Student: What surface does the binder cover on this cupin from Chloroflexota?

The target is: MIQKVEHGTIFPREDGKIIDEHFGVLNTKKDDFSLAHMFAPPAWREPAQIAEFDEVVIGVKGVLAVEADGQRIEVAAGESCLVGRGTRVIYSNASQDDQCEYWSLCMPAFRPERTKMEG

The starting minibinder is: PVEKQKRLFEEVKEEFPNVYNIQFTEWKNAKGKTVYGLAVLADITVEKAKQLLGAKAADKHYFAQPDFIYVLVVFKTLEEVQEFIKKLRKVLSQ

Tutor: It covers several strands and their adjoining loops. The target's I10, P12, I18 and F39 form a nonpolar patch, accompanied by polar H7, E14, D20 and Q99, and the binder lays four strands across it. All structures and binding outcomes here come from computation, with nothing measured.

Student: Is the Y62N mutant a stronger binder?

Tutor: No, it is predicted to be weaker. Binder Y62, on strand 3, hydrogen-bonds through its backbone to target Q99, while the mutant has no reliable placement. Asparagine has the same backbone, so the ring may help hold the strand in shape.

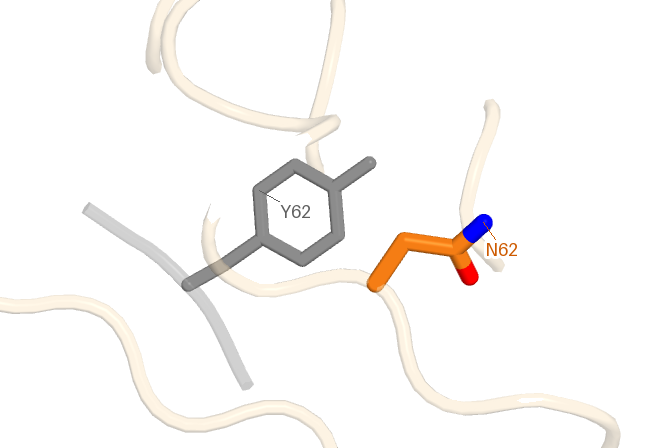
Y62N laid onto the earlier pose, with the old side chain gray and the new one orange; target residues, blue in other close-ups, are too distant to draw. Only one of the repeated predictions is pictured each time, with dashes for its possible hydrogen bonds; the description keeps to bonds found in a majority of the models.

Student: If we introduce F63N, should we expect the binder to improve?

Tutor: No, expect a decline. Binder F63, also on strand 3, nestles among target I18, F39, A40, P41 and Q99. With asparagine the docking becomes uncertain, probably because a small amide cannot fill that largely nonpolar site.

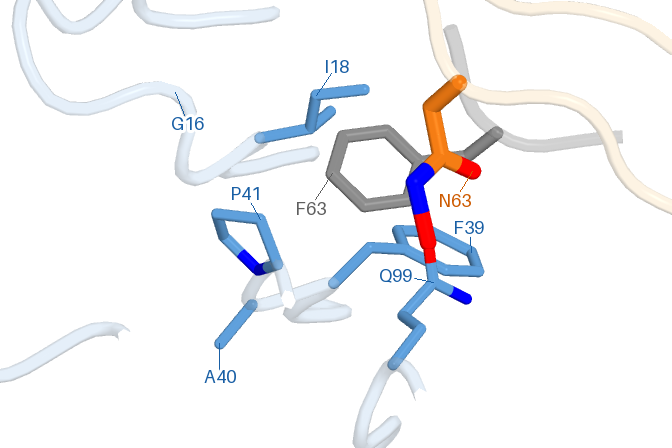
F63N with target G16, I18, F39, A40, P41 and Q99.

Student: Weaker or stronger: the binder with Y62E?

Tutor: Weaker, by prediction. The arrangement with a backbone bond to target Q99 again gives way to an uncertain one. Both glutamate and asparagine favor strands less than tyrosine does, which could explain both results.

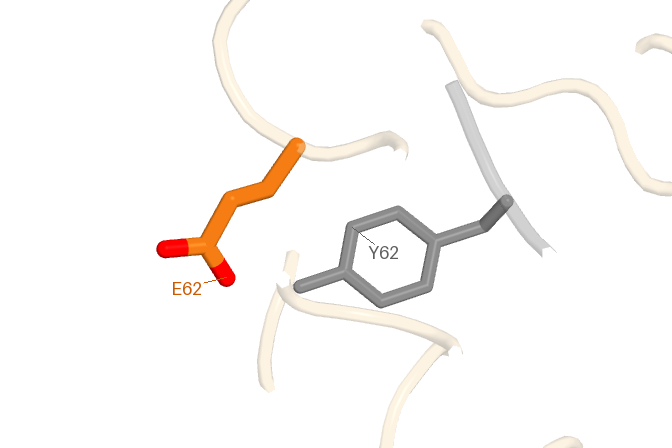
Y62E laid onto the earlier pose, with no target residue near enough to draw.

Student: Does L38V reduce the binder's affinity for the target?

Tutor: No, predicted affinity increases, making this the best design so far. Binder L38, on strand 2, only grazes target P12, and valine makes no lasting contact. The contacts don't explain the gain, though valine's preference for strands might.

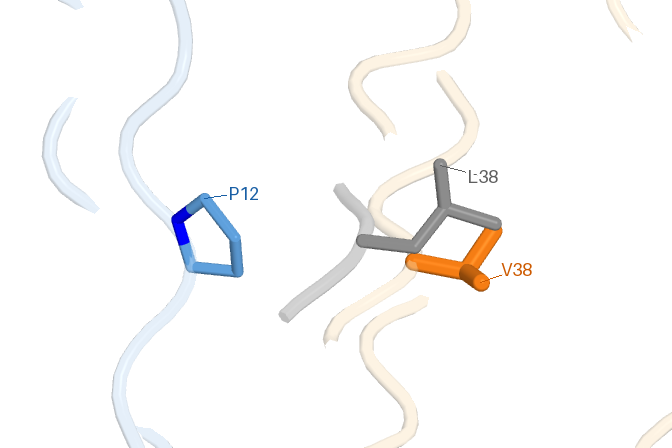
L38V with target P12.

Student: With L38V kept, in which direction does Q65E push binding?

Tutor: Sharply downward, in the prediction. Binder Q65, on strand 3, rests against target F39, and the mutant finds no dependable position. Glutamate is similar in shape but negative, so repulsion from nearby target E101 is a plausible cause.

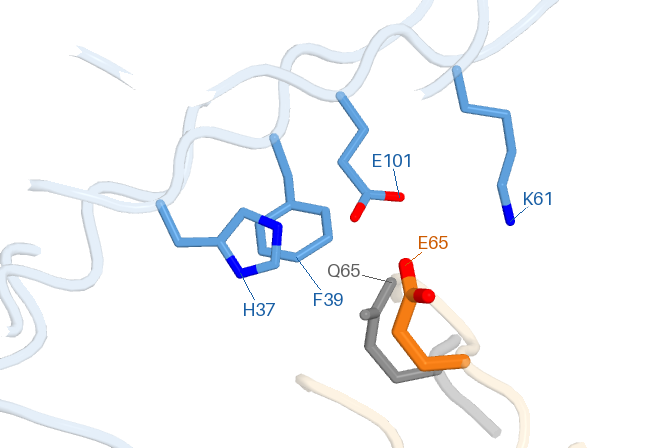
Q65E with target H37, F39, K61 and E101.

Student: Is the L72F mutant a stronger binder?

Tutor: No, it is predicted to be far weaker. Binder L72, on strand 4, lies against target P12, G16 and I18. With phenylalanine the complex is poorly defined, suggesting there is no room for the ring.

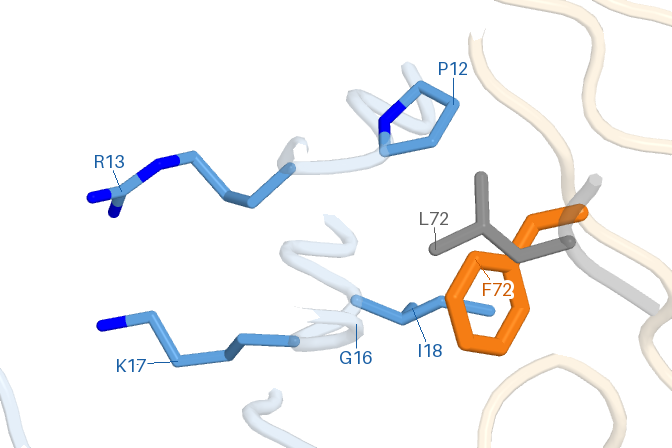
L72F with target P12, R13, G16, K17 and I18.

Student: If we introduce A39S, should we expect an improvement?

Tutor: No, expect a steep decline. Binder A39, on strand 2, presses its methyl group against target I10 and P12, whereas the serine mutant cannot be placed with any certainty. Burying a hydroxyl against these nonpolar side chains probably costs it hydrogen bonds to water and offers nothing in return.

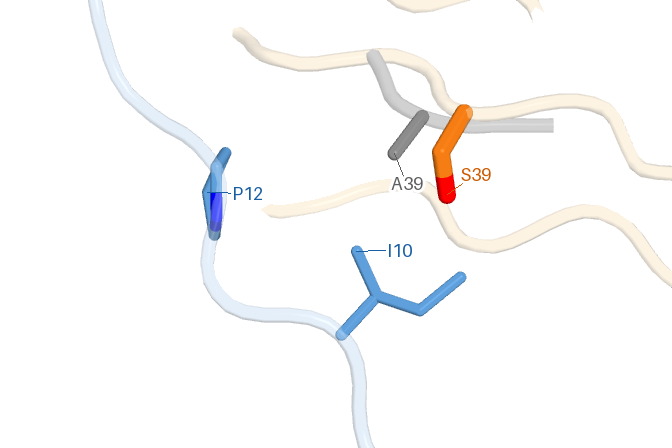
A39S with target I10 and P12.

Student: Weaker or stronger: the binder with L72G?

Tutor: Far stronger, as modelled, and the substitution joins L38V in the best design so far. Where leucine leans on target P12, G16 and I18, glycine only brushes P12 and I18. However, binder V74 now reaches target P12 and R13, and binder D59 meets target P42. Removing the side chain apparently lets the surrounding surfaces settle closer, which also fits the result with bulky phenylalanine.

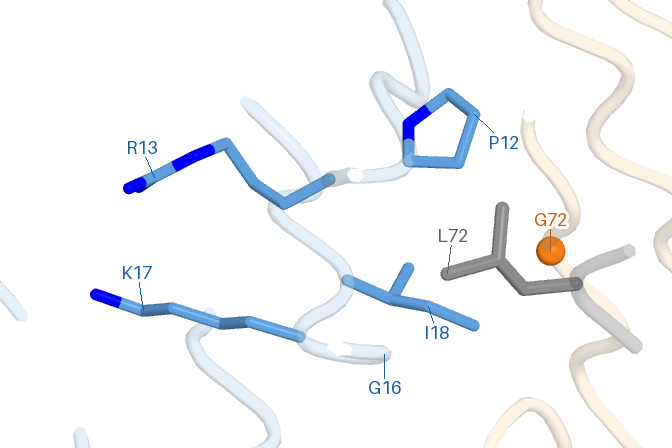
L72G with target P12, R13, G16, K17 and I18.

Student: Does F63I reduce the affinity of that design?

Tutor: Yes, computed affinity falls a long way. Of the ring's target partners, isoleucine keeps F39 and Q99 but loses I18, A40 and P41. Binder D59 also leaves target P42, and binder Q65 loses a hydrogen bond to target E101. Being nonpolar seems insufficient here without the ring's breadth.

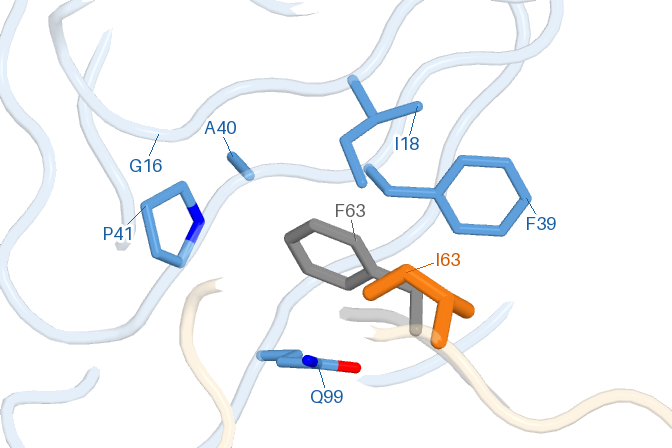
F63I with target G16, I18, F39, A40, P41 and Q99.

Student: In which direction does L41I push binding?

Tutor: Steeply downward, by prediction. Binder L41, on strand 2, sits against target H7 and I10, and with isoleucine no clear binding arrangement emerges. The two residues are the same size, so branching closer to the backbone may be what spoils the fit.

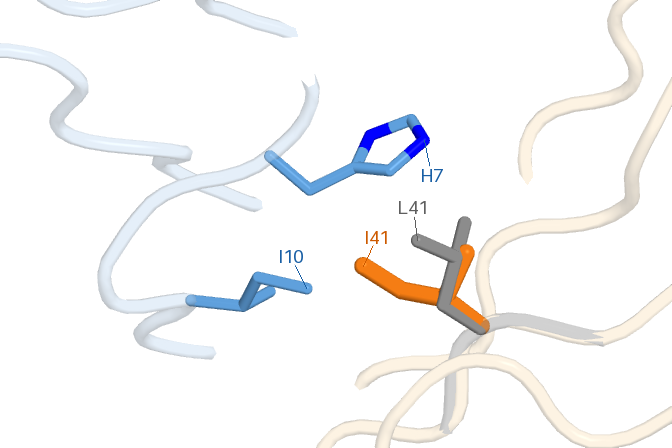
L41I laid onto the earlier pose, with target H7 and I10.

Student: Is the N29H mutant a stronger binder?

Tutor: No, it is expected to be weaker. Binder N29, on strand 1, hardly reaches target E14, while histidine hydrogen-bonds to it. Meanwhile binder D59 loses its contact with target P42. A new hydrogen bond must compete with water, and this one may not repay that loss.

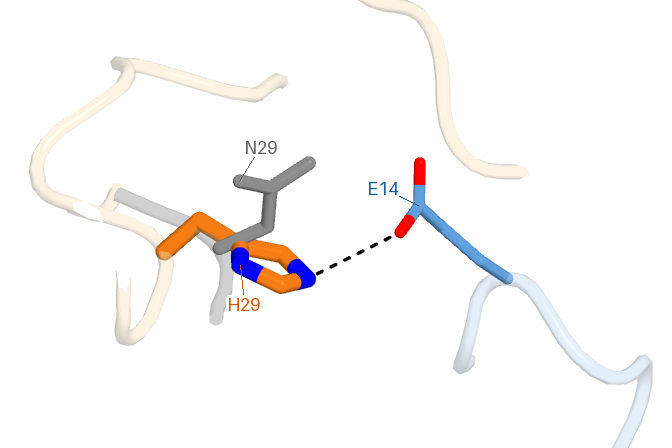
N29H with target E14.

Student: If we introduce Q23S, should we expect the binder to improve?

Tutor: No, expect a large decline. Binder Q23, on strand 1, lies along target I10. Serine hydrogen-bonds to that residue's backbone instead, but the binder shifts and its V74 parts from target R13. Glutamine's length probably supplies both packing and suitable spacing.

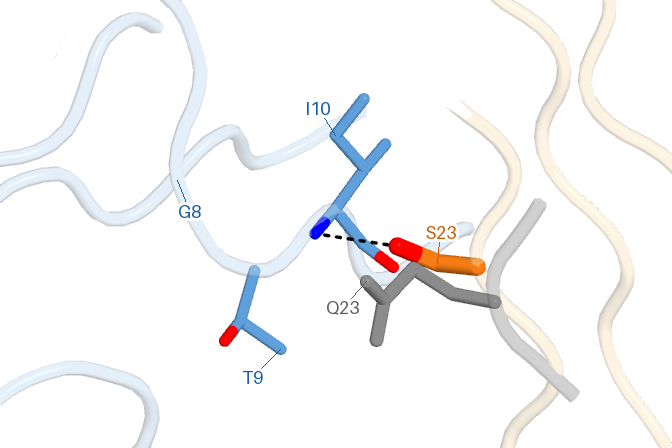
Q23S with target G8, T9 and I10.

Student: Weaker or stronger: the binder with L41V?

Tutor: Weaker, in the prediction. Valine still touches target H7 and I10, and binder Y20 and N21 even gain contacts with those two residues, respectively. The contacts alone don't account for the drop, but valine shares isoleucine's early branching and may fit less snugly than leucine.

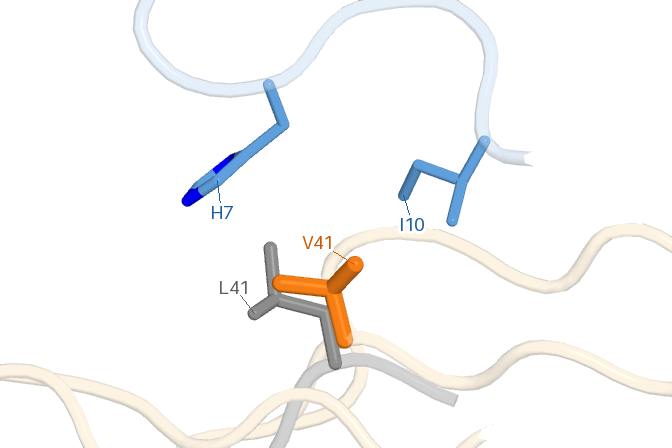
L41V with target H7 and I10.

Student: Does V74H reduce the binder's affinity?

Tutor: Yes, predicted affinity drops greatly. Binder V74, on strand 4, touches target P12, R13 and E14, and histidine keeps only E14. Binder Y20, N21 and W27 gain contacts, but binder loop residues D59 and K60 come away from target P42 and P41. The larger, more polar ring may prop that side of the interface open.

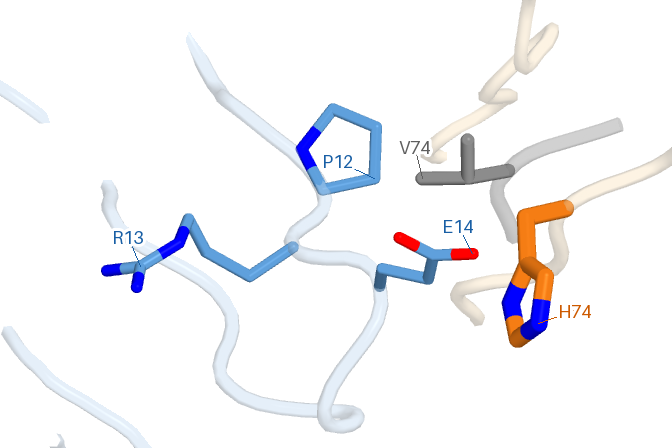
V74H with target P12, R13 and E14.

Student: In which direction does N21D push binding?

Tutor: Upward, as computed, so the best design so far now carries L38V+L72G+N21D. Binder N21, on strand 1, only skims target G8 and I10, whereas aspartate rests against target H7 and hydrogen-bonds to it. A carboxylate is a good acceptor for a histidine NH, which likely contributes. Elsewhere, binder K60 gains contact with target G16, and binder F68 leaves target H7.

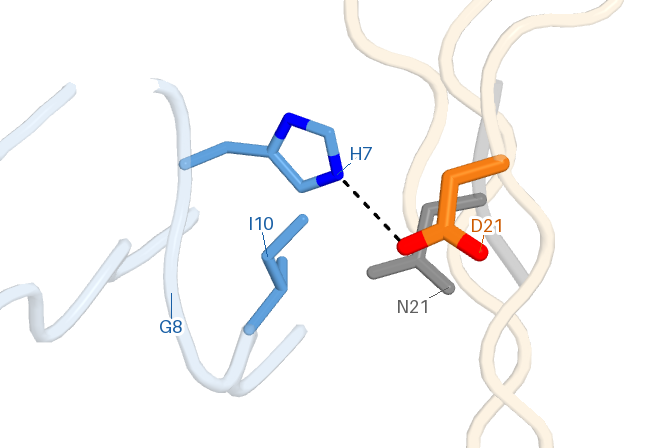
N21D with target H7, G8 and I10.

Student: Is the L41K mutant a stronger binder than that?

Tutor: No, it is predicted to be weaker. Lysine trades leucine's packing against target H7 and I10 for a hydrogen bond to H7 and a salt bridge with target D20. Despite some gains elsewhere, binder D21 loses its hold on target H7, and binder Q23 its bond to the backbone of target G8. The new polar pairings seem worth less than what they displace.

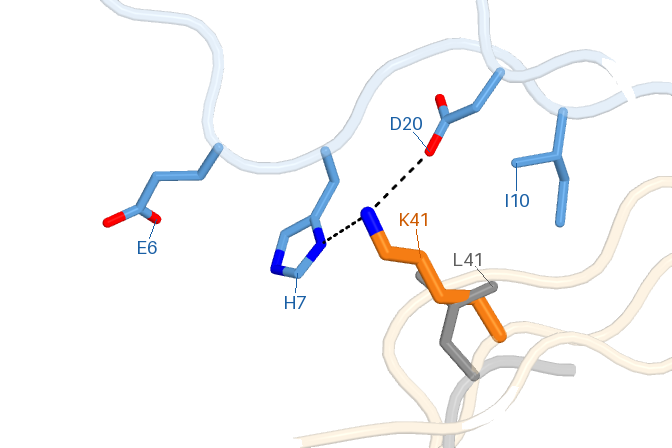
L41K with target E6, H7, I10 and D20.

Student: If we introduce F63L, should we expect an improvement?

Tutor: No, expect a severe decline. Leucine retains only target F39, giving up I18, A40, P41 and Q99, and binder K60 and H61 both let go of target G16. As with asparagine and isoleucine, a smaller side chain appears unable to span the site.

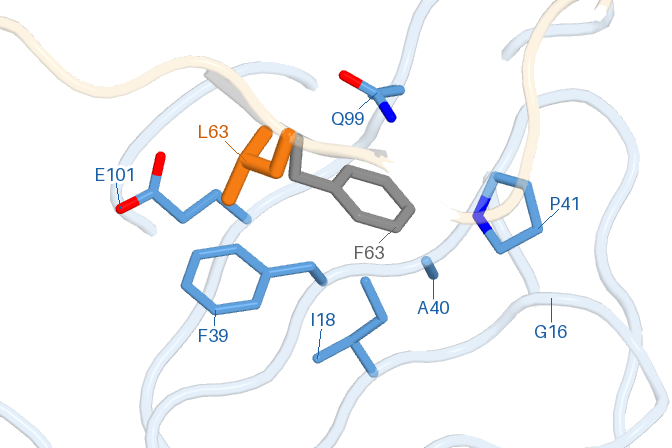
F63L with target G16, I18, F39, A40, P41, Q99 and E101.

Student: Which design ranks best overall?

Tutor: The one with N21D+L38V+L72G. It is predicted to bind far better than the starting design, and its interface is modelled with confidence.

Its sequence is: PVEKQKRLFEEVKEEFPNVYDIQFTEWKNAKGKTVYGVAVLADITVEKAKQLLGAKAADKHYFAQPDFIYVGVVFKTLEEVQEFIKKLRKVLSQ

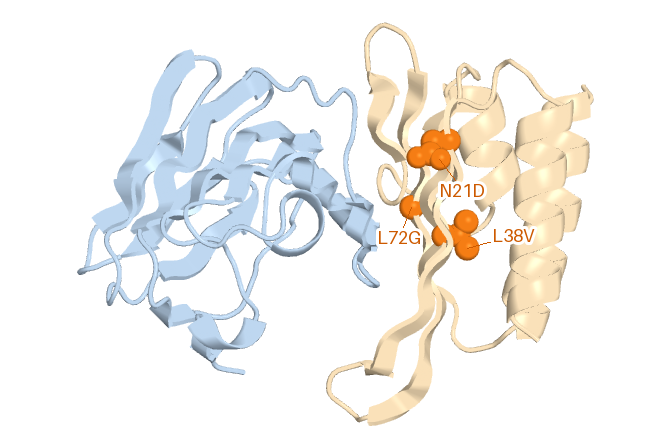
The whole final complex, with the target pale blue, the binder pale orange and the N21D+L38V+L72G substitutions as orange spheres.

Student: So what does this target want from a binder?

Tutor: The predictions favor closely fitted nonpolar side chains: a phenylalanine ring at binder position 63 against target I18 and F39, leucine at 41 against target H7 and I10, alanine at 39 over target I10, and valine at 74 beside target P12. Glycine at binder position 72 seems to let the surfaces close. Binder Y70 also covers the nonpolar patch and bonds to target D20, though no mutant tests it.

Around that core, they favor aspartate at binder position 21 for target H7, glutamine at 23 for the backbone of target G8 and I10, and neutral glutamine at 65 beside target E101. Binder V38 and Y62 are preferred too, perhaps because they support their strands.

In the binder, they argue against bulk at 72 or 74, a hydroxyl at 39, early branching or lysine at 41, smaller side chains at 23 or 63, and negative charge at 65. They also disfavor new hydrogen bonds that come at the cost of well-fitted packing.